Ribosome-binding factor A and a nanobody: a design review, replacement by replacement

The target is ribosome-binding factor A, and the binder is a nanobody, each numbered sequentially along the chain shown.

Target sequence: MAQHYRVGRLEQEIEREVNDILLKRVRDPRVAGVTITGVTVTGDLQQATIYYSILSDKASDGEKTAAGLAKATGLIRSELGSRLSIYKTPELTFERDNSVQYGSRIDELINNLKRQD
Starting nanobody: QVQLQESGGGLVQAGGSLRLSCAASGSLSSNNFMGWYRQAPGKQREFVAISSSTNPYYAGSVKGRFTISRDNAKNTVYLQMNSLEPEDTAVYYCNVYVRRTHYWGQGTQVTVSA

Every structure and every binding outcome described here is a computer prediction; nothing was measured at the bench.

The first design makes two replacements in CDR3 of the starting nanobody: Tyr97 to Phe and Arg99 to Ile. Tyr97 packs on the target's Thr37, Asp97, Ser99 and Val100 and hydrogen-bonds to Asp97, while Arg99 only grazes Gln12, Glu15 and Thr37. Predicted affinity falls sharply, so the starting nanobody remains the running best. The model no longer places the binder with confidence. A likely factor is that Phe lacks the hydroxyl Tyr97 offers to Asp97, though the pair can't be separated.

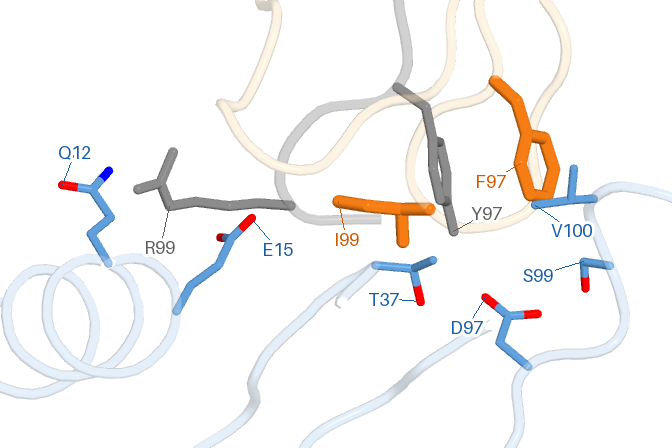
Tyr97 to Phe and Arg99 to Ile beside target residues Glu15, Thr37, Asp97, Ser99 and Val100, with the old side chains gray, the new ones orange and the target blue. Dashes in these pictures mark polar contacts in a single prediction; the text counts only contacts that most of the models share.

The next design changes all three loops: Phe33 to Asp in CDR1, Tyr57 to Trp in CDR2 and His102 to Tyr in CDR3. Phe33 packs on the target's Thr35, Thr37, Ser53, Leu55 and Val100. Tyr57 packs on Leu55 and hydrogen-bonds to Asp57, and His102 packs on Val100 and hydrogen-bonds to the backbone of Ser99. The modelled interaction becomes far weaker, and the running best stands. No trustworthy placement emerges; a charged Asp probably suits the greasy surroundings of Phe33 poorly, but any of the three could be responsible.

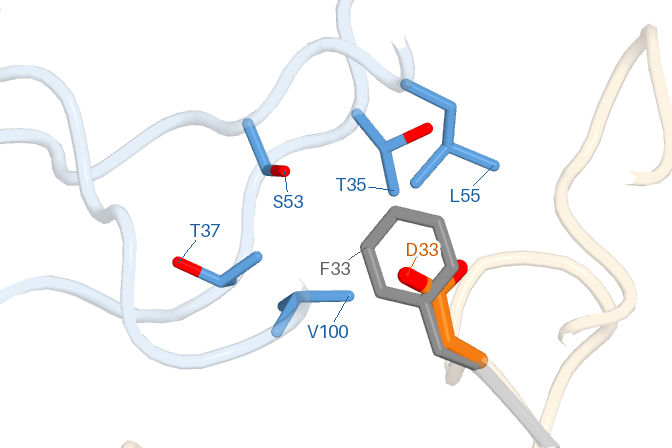
Phe33 to Asp, laid onto the earlier design's pose, near target residues Thr35, Thr37, Ser53, Leu55 and Val100.

Three replacements come together again: Ile50 to Met and Tyr57 to Leu in CDR2, and Tyr97 to His in CDR3. Ile50 packs on the target's Leu55, and the two tyrosines hydrogen-bond to Asp57 and Asp97 respectively, besides their packing. The modelled interface deteriorates badly, and nothing is carried forward. The binder's position becomes uncertain. Leu at 57 cannot hydrogen-bond through its side chain, which may contribute; the shares of the other two are unknown.

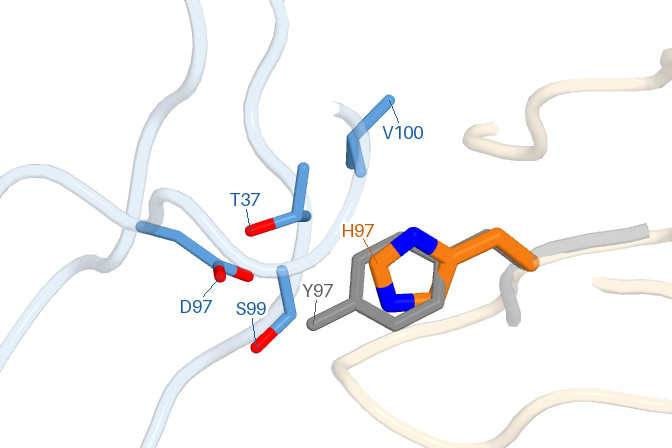
Tyr97 to His, laid onto the earlier design's pose, near target residues Thr37, Asp97, Ser99 and Val100.

Now Asn31 becomes Lys and Phe33 becomes Arg, both in CDR1, with Ser52 to Asp in CDR2. Asn31 packs on the target's Asn19, Phe33 covers the patch around Leu55 and Val100, and Ser52 lightly touches Thr35 and Leu55. Predicted affinity drops steeply, leaving the running best unchanged. The model finds no reliable way to dock this design. Three new charges, one of them replacing an aromatic ring among hydrophobic neighbours, are a plausible cause as a group.

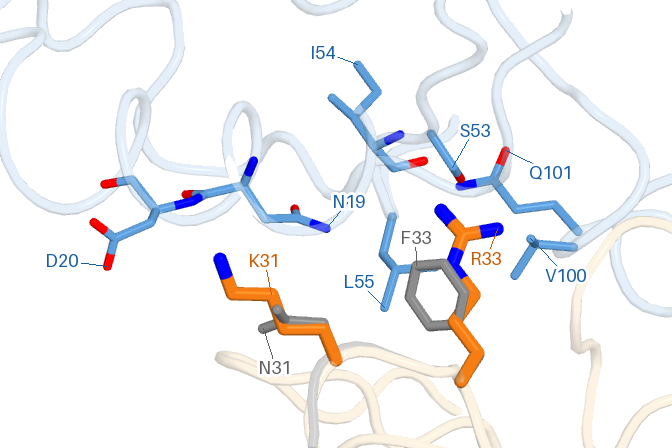
Phe33 to Arg and Asn31 to Lys, laid onto the earlier design's pose, near target residues Asn19, Ser53, Leu55 and Val100.

Asn32 to Phe in CDR1 is paired with Pro56 to Thr in CDR2. Asn32 just brushes the target's Glu15, and Pro56 has no lasting contact. The modelled interaction gets stronger, and this design becomes the running best. Phe32 makes no steady contact with the target, Thr56 lightly touches Leu55, and the nearby Thr54 gives up its packing on Gly33. These contacts don't account for the gain, nor show which replacement matters.

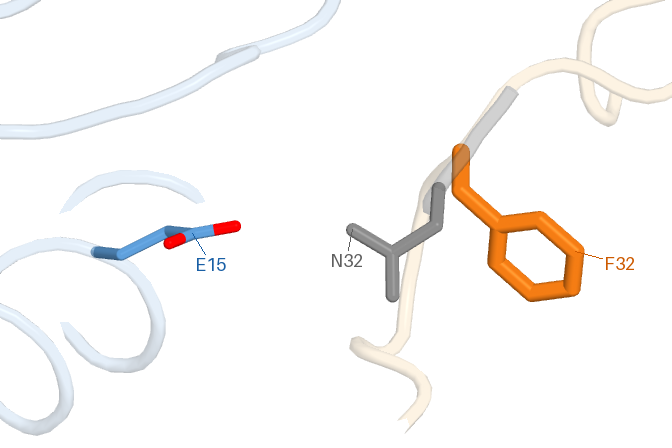
Asn32 to Phe beside target residue Glu15.

From that new starting point, Asn31 is changed to Tyr and Ser52 to Trp. Asn31 still packs on the target's Asn19, and Ser52 still lightly touches Thr35 and Leu55. Predicted affinity falls a long way, and both replacements are dropped. The predicted placement is unreliable. Two large aromatic side chains where smaller ones sat may simply be too bulky, though either alone might be tolerated.

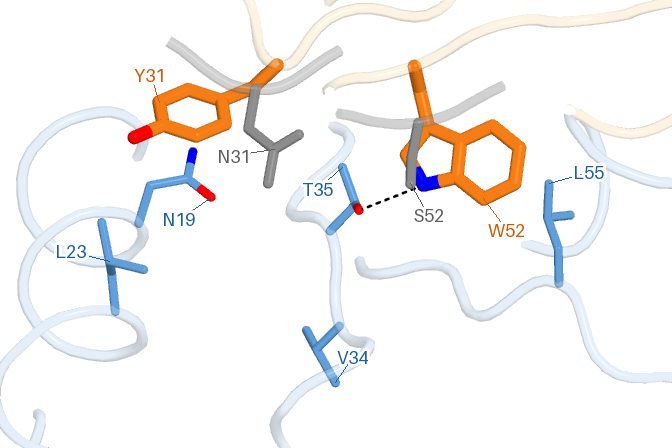
Ser52 to Trp and Asn31 to Tyr near target residues Asn19, Leu23, Val34, Thr35 and Leu55.

Here Phe33 in CDR1 becomes Trp and Arg100 in CDR3 becomes Met. Phe33 packs on the target's Thr35, Thr37, Leu55 and Val100. Arg100 packs on Gly38 and Tyr51, and its backbone hydrogen-bonds with that of Thr37. The modelled interface deteriorates severely, and the running best is kept. Confidence in the pose is lost. Trp is bulkier than Phe and Met lacks the charge of Arg; either difference could matter.

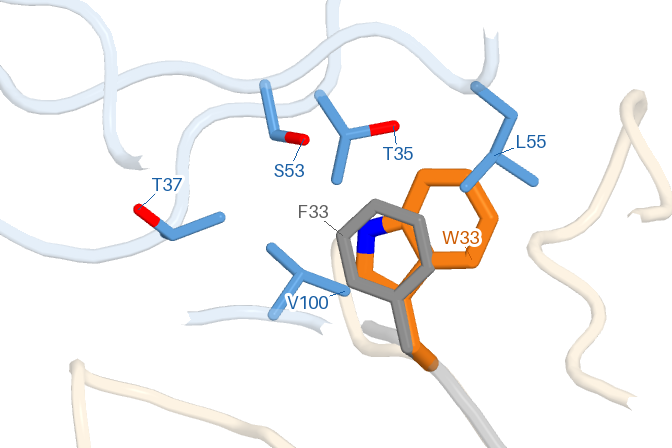
Phe33 to Trp, laid onto the earlier design's pose, near target residues Thr35, Thr37, Ser53, Leu55 and Val100.

Asn31 to His and Tyr97 to Met form the next pair. The first residue packs on the target's Asn19; the second packs on Thr37, Asp97, Ser99 and Val100 and hydrogen-bonds to Asp97. The modelled interaction is much weaker, so neither is retained. The binder can't be placed dependably. Met has no hydroxyl to offer Asp97, a likely part of the loss, with the effect of His31 unresolved.

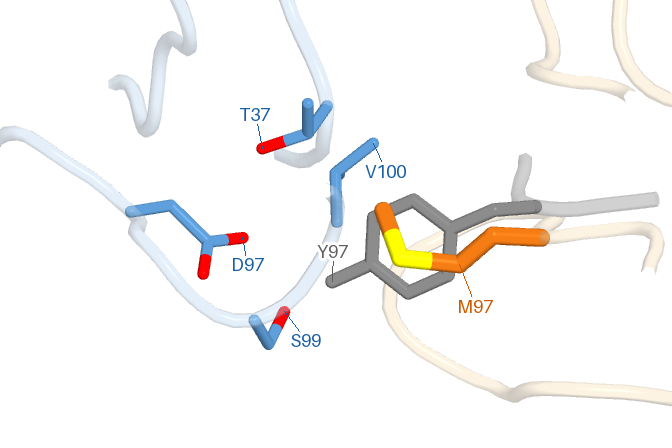
Tyr97 to Met near target residues Thr37, Asp97, Ser99 and Val100.

Ser52 to Arg in CDR2 comes with Arg99 to Asn in CDR3. Both old residues have only light contacts: Ser52 with the target's Thr35 and Leu55, Arg99 with Glu15 and Thr37. Predicted affinity plunges, and the running best holds its place. Again the model settles on no dependable pose. One possibility is that a long, charged side chain fits poorly at 52; another is that position 99 needs its positive charge near Glu15.

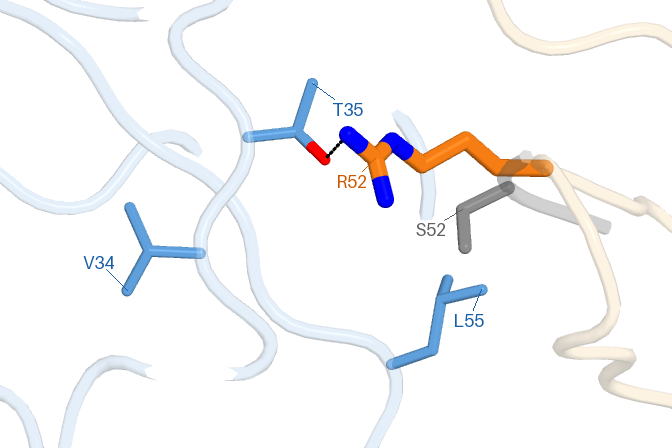
Ser52 to Arg near target residues Val34, Thr35 and Leu55.

The following design changes Ser30 to Asp in CDR1 and Arg100 to Trp in CDR3. Ser30 has no steady contact, whereas Arg100 packs on the target's Gly38 and Tyr51 and pairs backbone to backbone with Thr37. The modelled interface becomes far poorer, and the running best doesn't change. Its arrangement can't be predicted with confidence. Since Arg100 has the contacts, its replacement by a bulky, uncharged ring is the likelier cause, but this is not isolated.

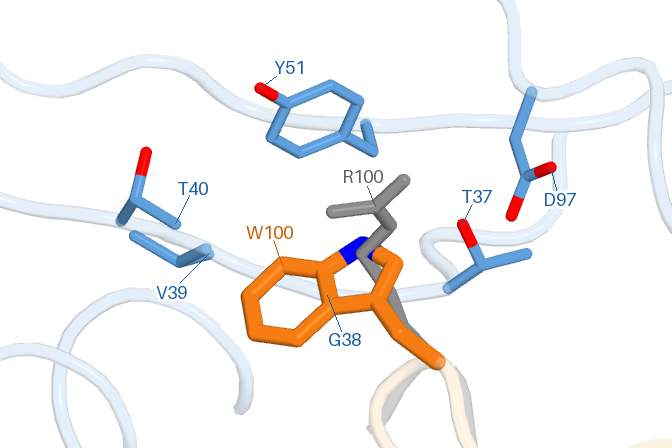
Arg100 to Trp near target residues Thr37, Gly38, Tyr51 and Asp97.

Two aromatic residues are replaced at once: Phe33 to His and Tyr97 to Gln. Phe33 packs on the target's Thr35, Thr37, Leu55 and Val100; Tyr97 shares Thr37 and Val100, and also packs on Ser99 and Asp97, with a hydrogen bond to the latter. The modelled interaction weakens drastically, and both changes are discarded. No firm placement remains. More polar side chains probably give up hydrophobic packing here, though the design doesn't divide the blame.

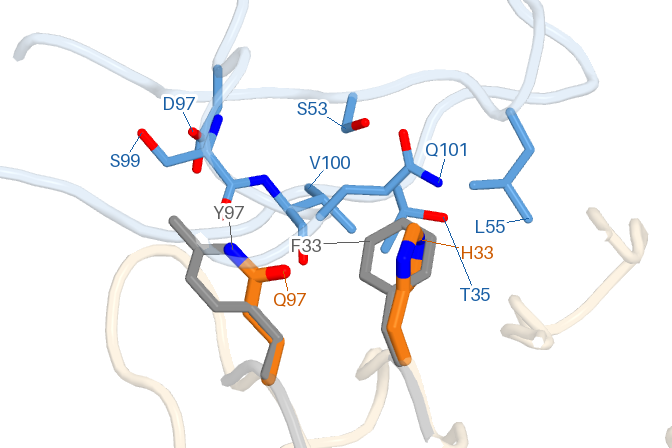
Phe33 to His and Tyr97 to Gln, laid onto the earlier design's pose, near target residues Thr35, Leu55, Asp97, Ser99 and Val100.

Phe32 to Gly in CDR1 accompanies Ser52 to Thr in CDR2. Phe32 has no steady target contact, and Ser52 lightly touches the target's Thr35 and Leu55. Predicted affinity falls, less drastically than in the failures so far, and the running best stays. Thr52 now packs on Leu55, but the whole pose shifts: Phe47 no longer packs on Gln101, Tyr57 loses its hydrogen bond to Asp57, and His102 leaves Val100. The extra contact at 52 apparently doesn't repay those losses; which replacement moves the pose is unclear.

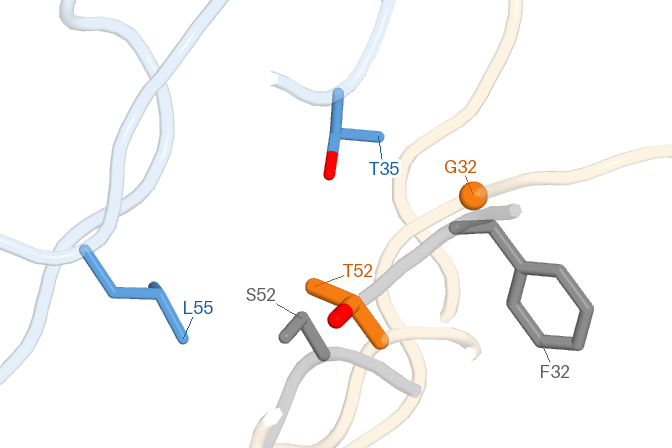
Ser52 to Thr and Phe32 to Gly near target residues Thr35 and Leu55.

Phe33 to Val and Tyr97 to His are tried together. The old residues are the same two aromatics, packed against the target's Thr37 and Val100 from CDR1 and CDR3, with Tyr97 also hydrogen-bonded to Asp97. The modelled interface collapses, and the running best is unaffected. The pose is not credible enough to read contacts from. Val is hydrophobic but much smaller than Phe, so lost packing may contribute, alongside the loss of Tyr97.

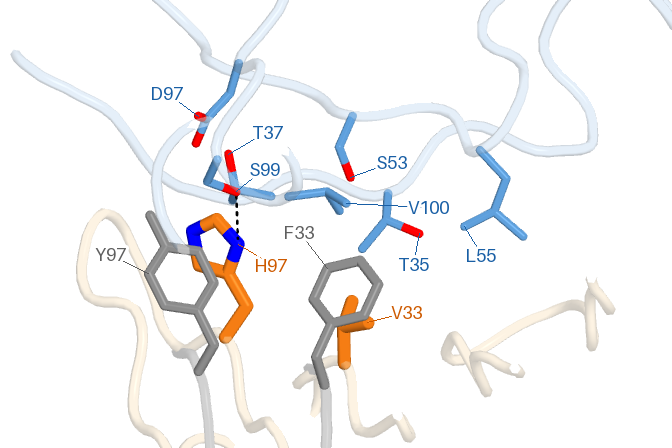
Tyr97 to His and Phe33 to Val near target residues Thr35, Thr37, Leu55, Asp97 and Val100.

Three replacements follow: Asn31 to Ser and Phe33 to Tyr in CDR1, and Asn55 to Gln in CDR2. Asn31 packs on the target's Asn19, Phe33 on Thr35, Thr37, Leu55 and Val100, and Asn55 lightly touches Gly33 and Leu55. Predicted affinity rises, and this design becomes the running best. Ser31 packs on Ile36 and hydrogen-bonds to its backbone. Tyr33 keeps the old packing, adds Ser53, and hydrogen-bonds to both that residue's backbone and its side chain. Gln55 packs on Leu55. The added contacts fit the gain, but the three can't be ranked.

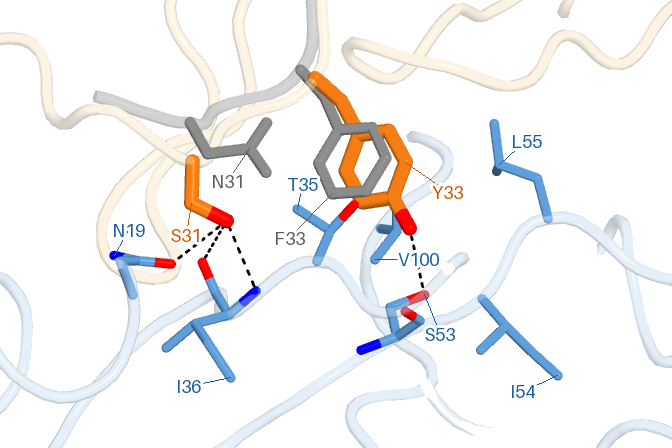
Phe33 to Tyr and Asn31 to Ser near target residues Asn19, Thr35, Ile36, Ser53, Leu55 and Val100.

With those changes in place, Tyr33 becomes Leu and, in CDR3, Val98 becomes Gln. Tyr33 has the packing and hydrogen bonds just described; Val98 only grazes the target's Thr37. The modelled interaction gets stronger again, and both replacements are carried forward. Leu33 packs on just Thr35 and Leu55, and Gln98 still only grazes Thr37. Elsewhere, Ser29 hydrogen-bonds to Glu15, Ile50 packs on Val100 and Gln55 hydrogen-bonds to the backbone of Leu55, while Tyr97 loses Ser99, Arg100 loses Gly38 and His102 loses its hydrogen bond to the backbone of Ser99. With gains and losses mixed, the contacts don't clearly explain the improvement.

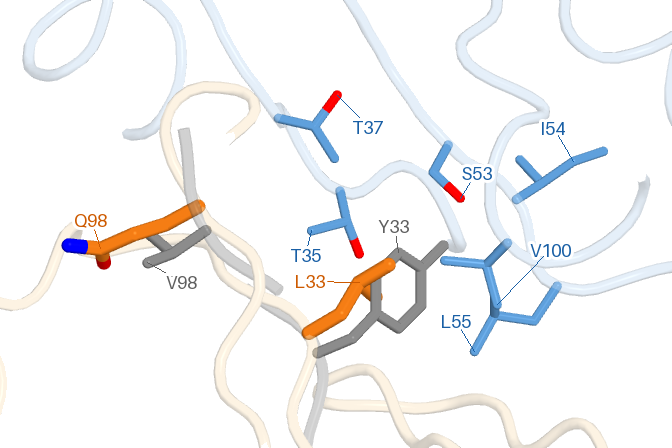
Tyr33 to Leu and Val98 to Gln near target residues Thr35, Thr37, Ser53, Leu55 and Val100.

Leu33 to Gln is combined with Ser52 to Ile. Leu33 packs on the target's Thr35 and Leu55, which Ser52 also touches lightly. Predicted affinity falls steeply, and the running best survives. The model loses its confident pose. Polar Gln is probably a poor substitute for Leu against Leu55, though Ile52 may share the fault.

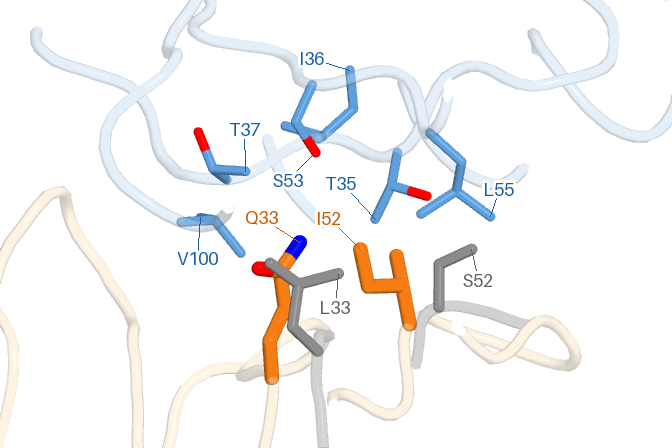
Leu33 to Gln and Ser52 to Ile near target residues Thr35, Ile36, Leu55 and Val100.

Two CDR2 residues change next, Ser51 to Asn and Thr54 to Arg. Ser51 slightly touches the target's Leu55, and Thr54 slightly touches Ala32 and Gly33. The modelled interface deteriorates greatly, and neither change is kept. Arg54 makes only faint contact with Leu23, Ala32 and Val34, and Asn51 has none that lasts. Tyr97 regains packing on Ser99, but Ser29 loses its hydrogen bond to Glu15, and Ser30 and Ser31 lose theirs to Asn19. Those CDR1 losses fit the result; a large, charged Arg54 may be behind them.

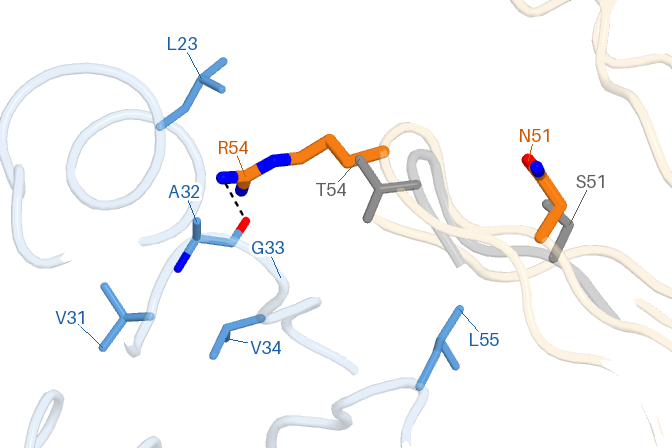
Thr54 to Arg and Ser51 to Asn near target residues Leu23, Ala32, Gly33, Val34 and Leu55.

Ala59 to Asn is paired with Arg99 to Gln. Ala59 has no steady contact. Arg99, in the running best, packs on the target's Glu15, forms a salt bridge with it, and pairs backbone to backbone with Thr37. The modelled interaction weakens, and the running best remains. Gln99 keeps only the backbone pairing. Ser31 also loses its hydrogen bond to Asn19, Ile50 its packing on Val100 and Gln55 its hydrogen bond to the backbone of Leu55. Uncharged Gln cannot form the salt bridge, a likely part of the decline.

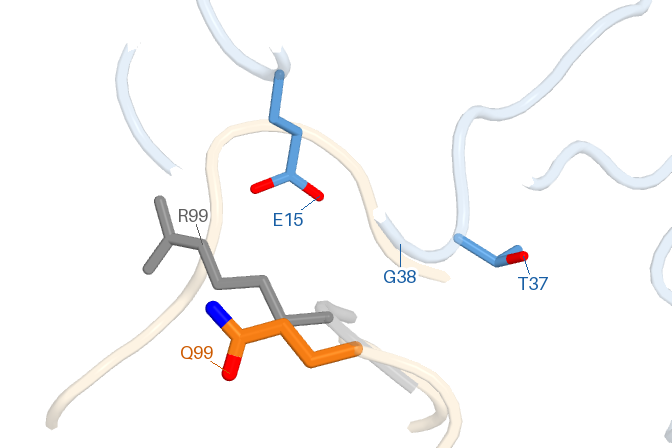
Arg99 to Gln near target residues Glu15, Thr37 and Gly38.

Thr56 to Leu in CDR2 joins Arg99 to Lys in CDR3. Thr56 lightly touches the target's Leu55, and Arg99 has the Glu15 and Thr37 contacts already described. Predicted affinity drops, and the running best is retained. Lys99 preserves the salt bridge and backbone pairing but not the packing on Glu15. Leu56 touches Leu55 no more firmly than before, and Tyr97 gains Ser99. The lost packing may explain some of the fall, with the effect of Leu56 unknown.

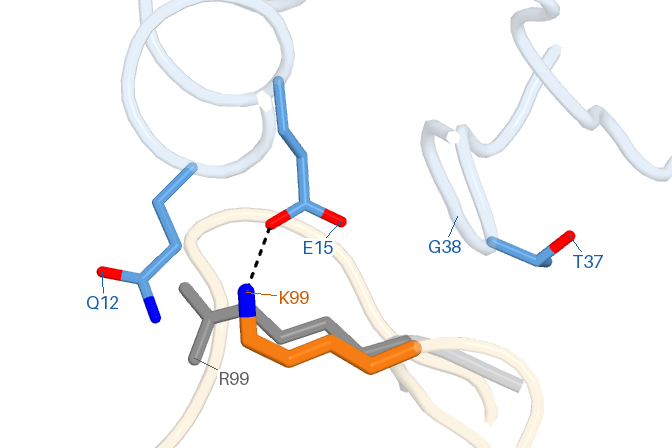
Arg99 to Lys near target residues Gln12, Glu15, Thr37 and Gly38.

The overall best is therefore the design that introduced Leu33 and Gln98. It differs from the starting nanobody by Asn31 to Ser, Asn32 to Phe, Phe33 to Leu, Asn55 to Gln, Pro56 to Thr and Val98 to Gln. Its predicted affinity is far higher than the start's, and its modelled interface is confident.

Best design: QVQLQESGGGLVQAGGSLRLSCAASGSLSSSFLMGWYRQAPGKQREFVAISSSTQTYYAGSVKGRFTISRDNAKNTVYLQMNSLEPEDTAVYYCNVYQRRTHYWGQGTQVTVSA

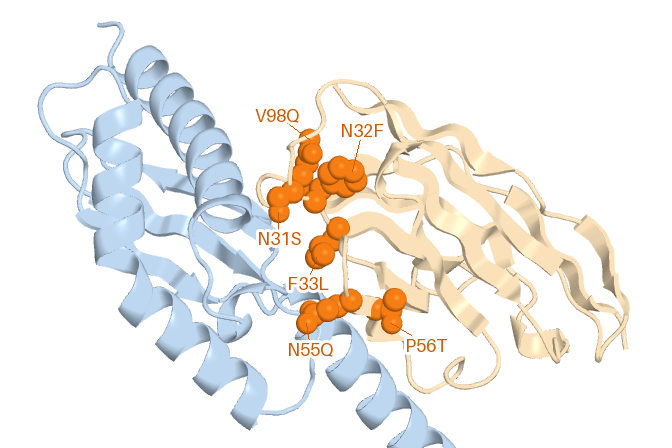
The whole final complex, with the target pale blue, the nanobody pale orange and the side chains that differ from the start shown as orange spheres.

For this target, the predictions favor a binder that uses all three loops. In CDR1, they favor a small polar residue at 31: Ser reaches Asn19 and Ile36, while designs with Lys, Tyr or His there fare far worse. Position 33 faces Thr35 and Leu55 and favors Leu, with Tyr also appearing in an improved design; Asp, Arg, His, Gln, Trp and Val all appear in failures, each alongside another replacement. In CDR2, Ile50, Gln55 and Tyr57 gather around Leu55, with Tyr57 also hydrogen-bonded to Asp57. Small residues look safest at 52 and 54, since no replacement tried at either helped. In CDR3, Tyr97 is best kept for Thr37 and Asp97, Arg99 for its packing and salt bridge with Glu15, and Arg100 for Tyr51 and the backbone of Thr37. Avoid charge or bulk at 33 and 52, and loss of the positive charge at 99. Nearly all of this rests on replacements made in combination, so single changes at 33, 97 and 99 would be the most informative next tests.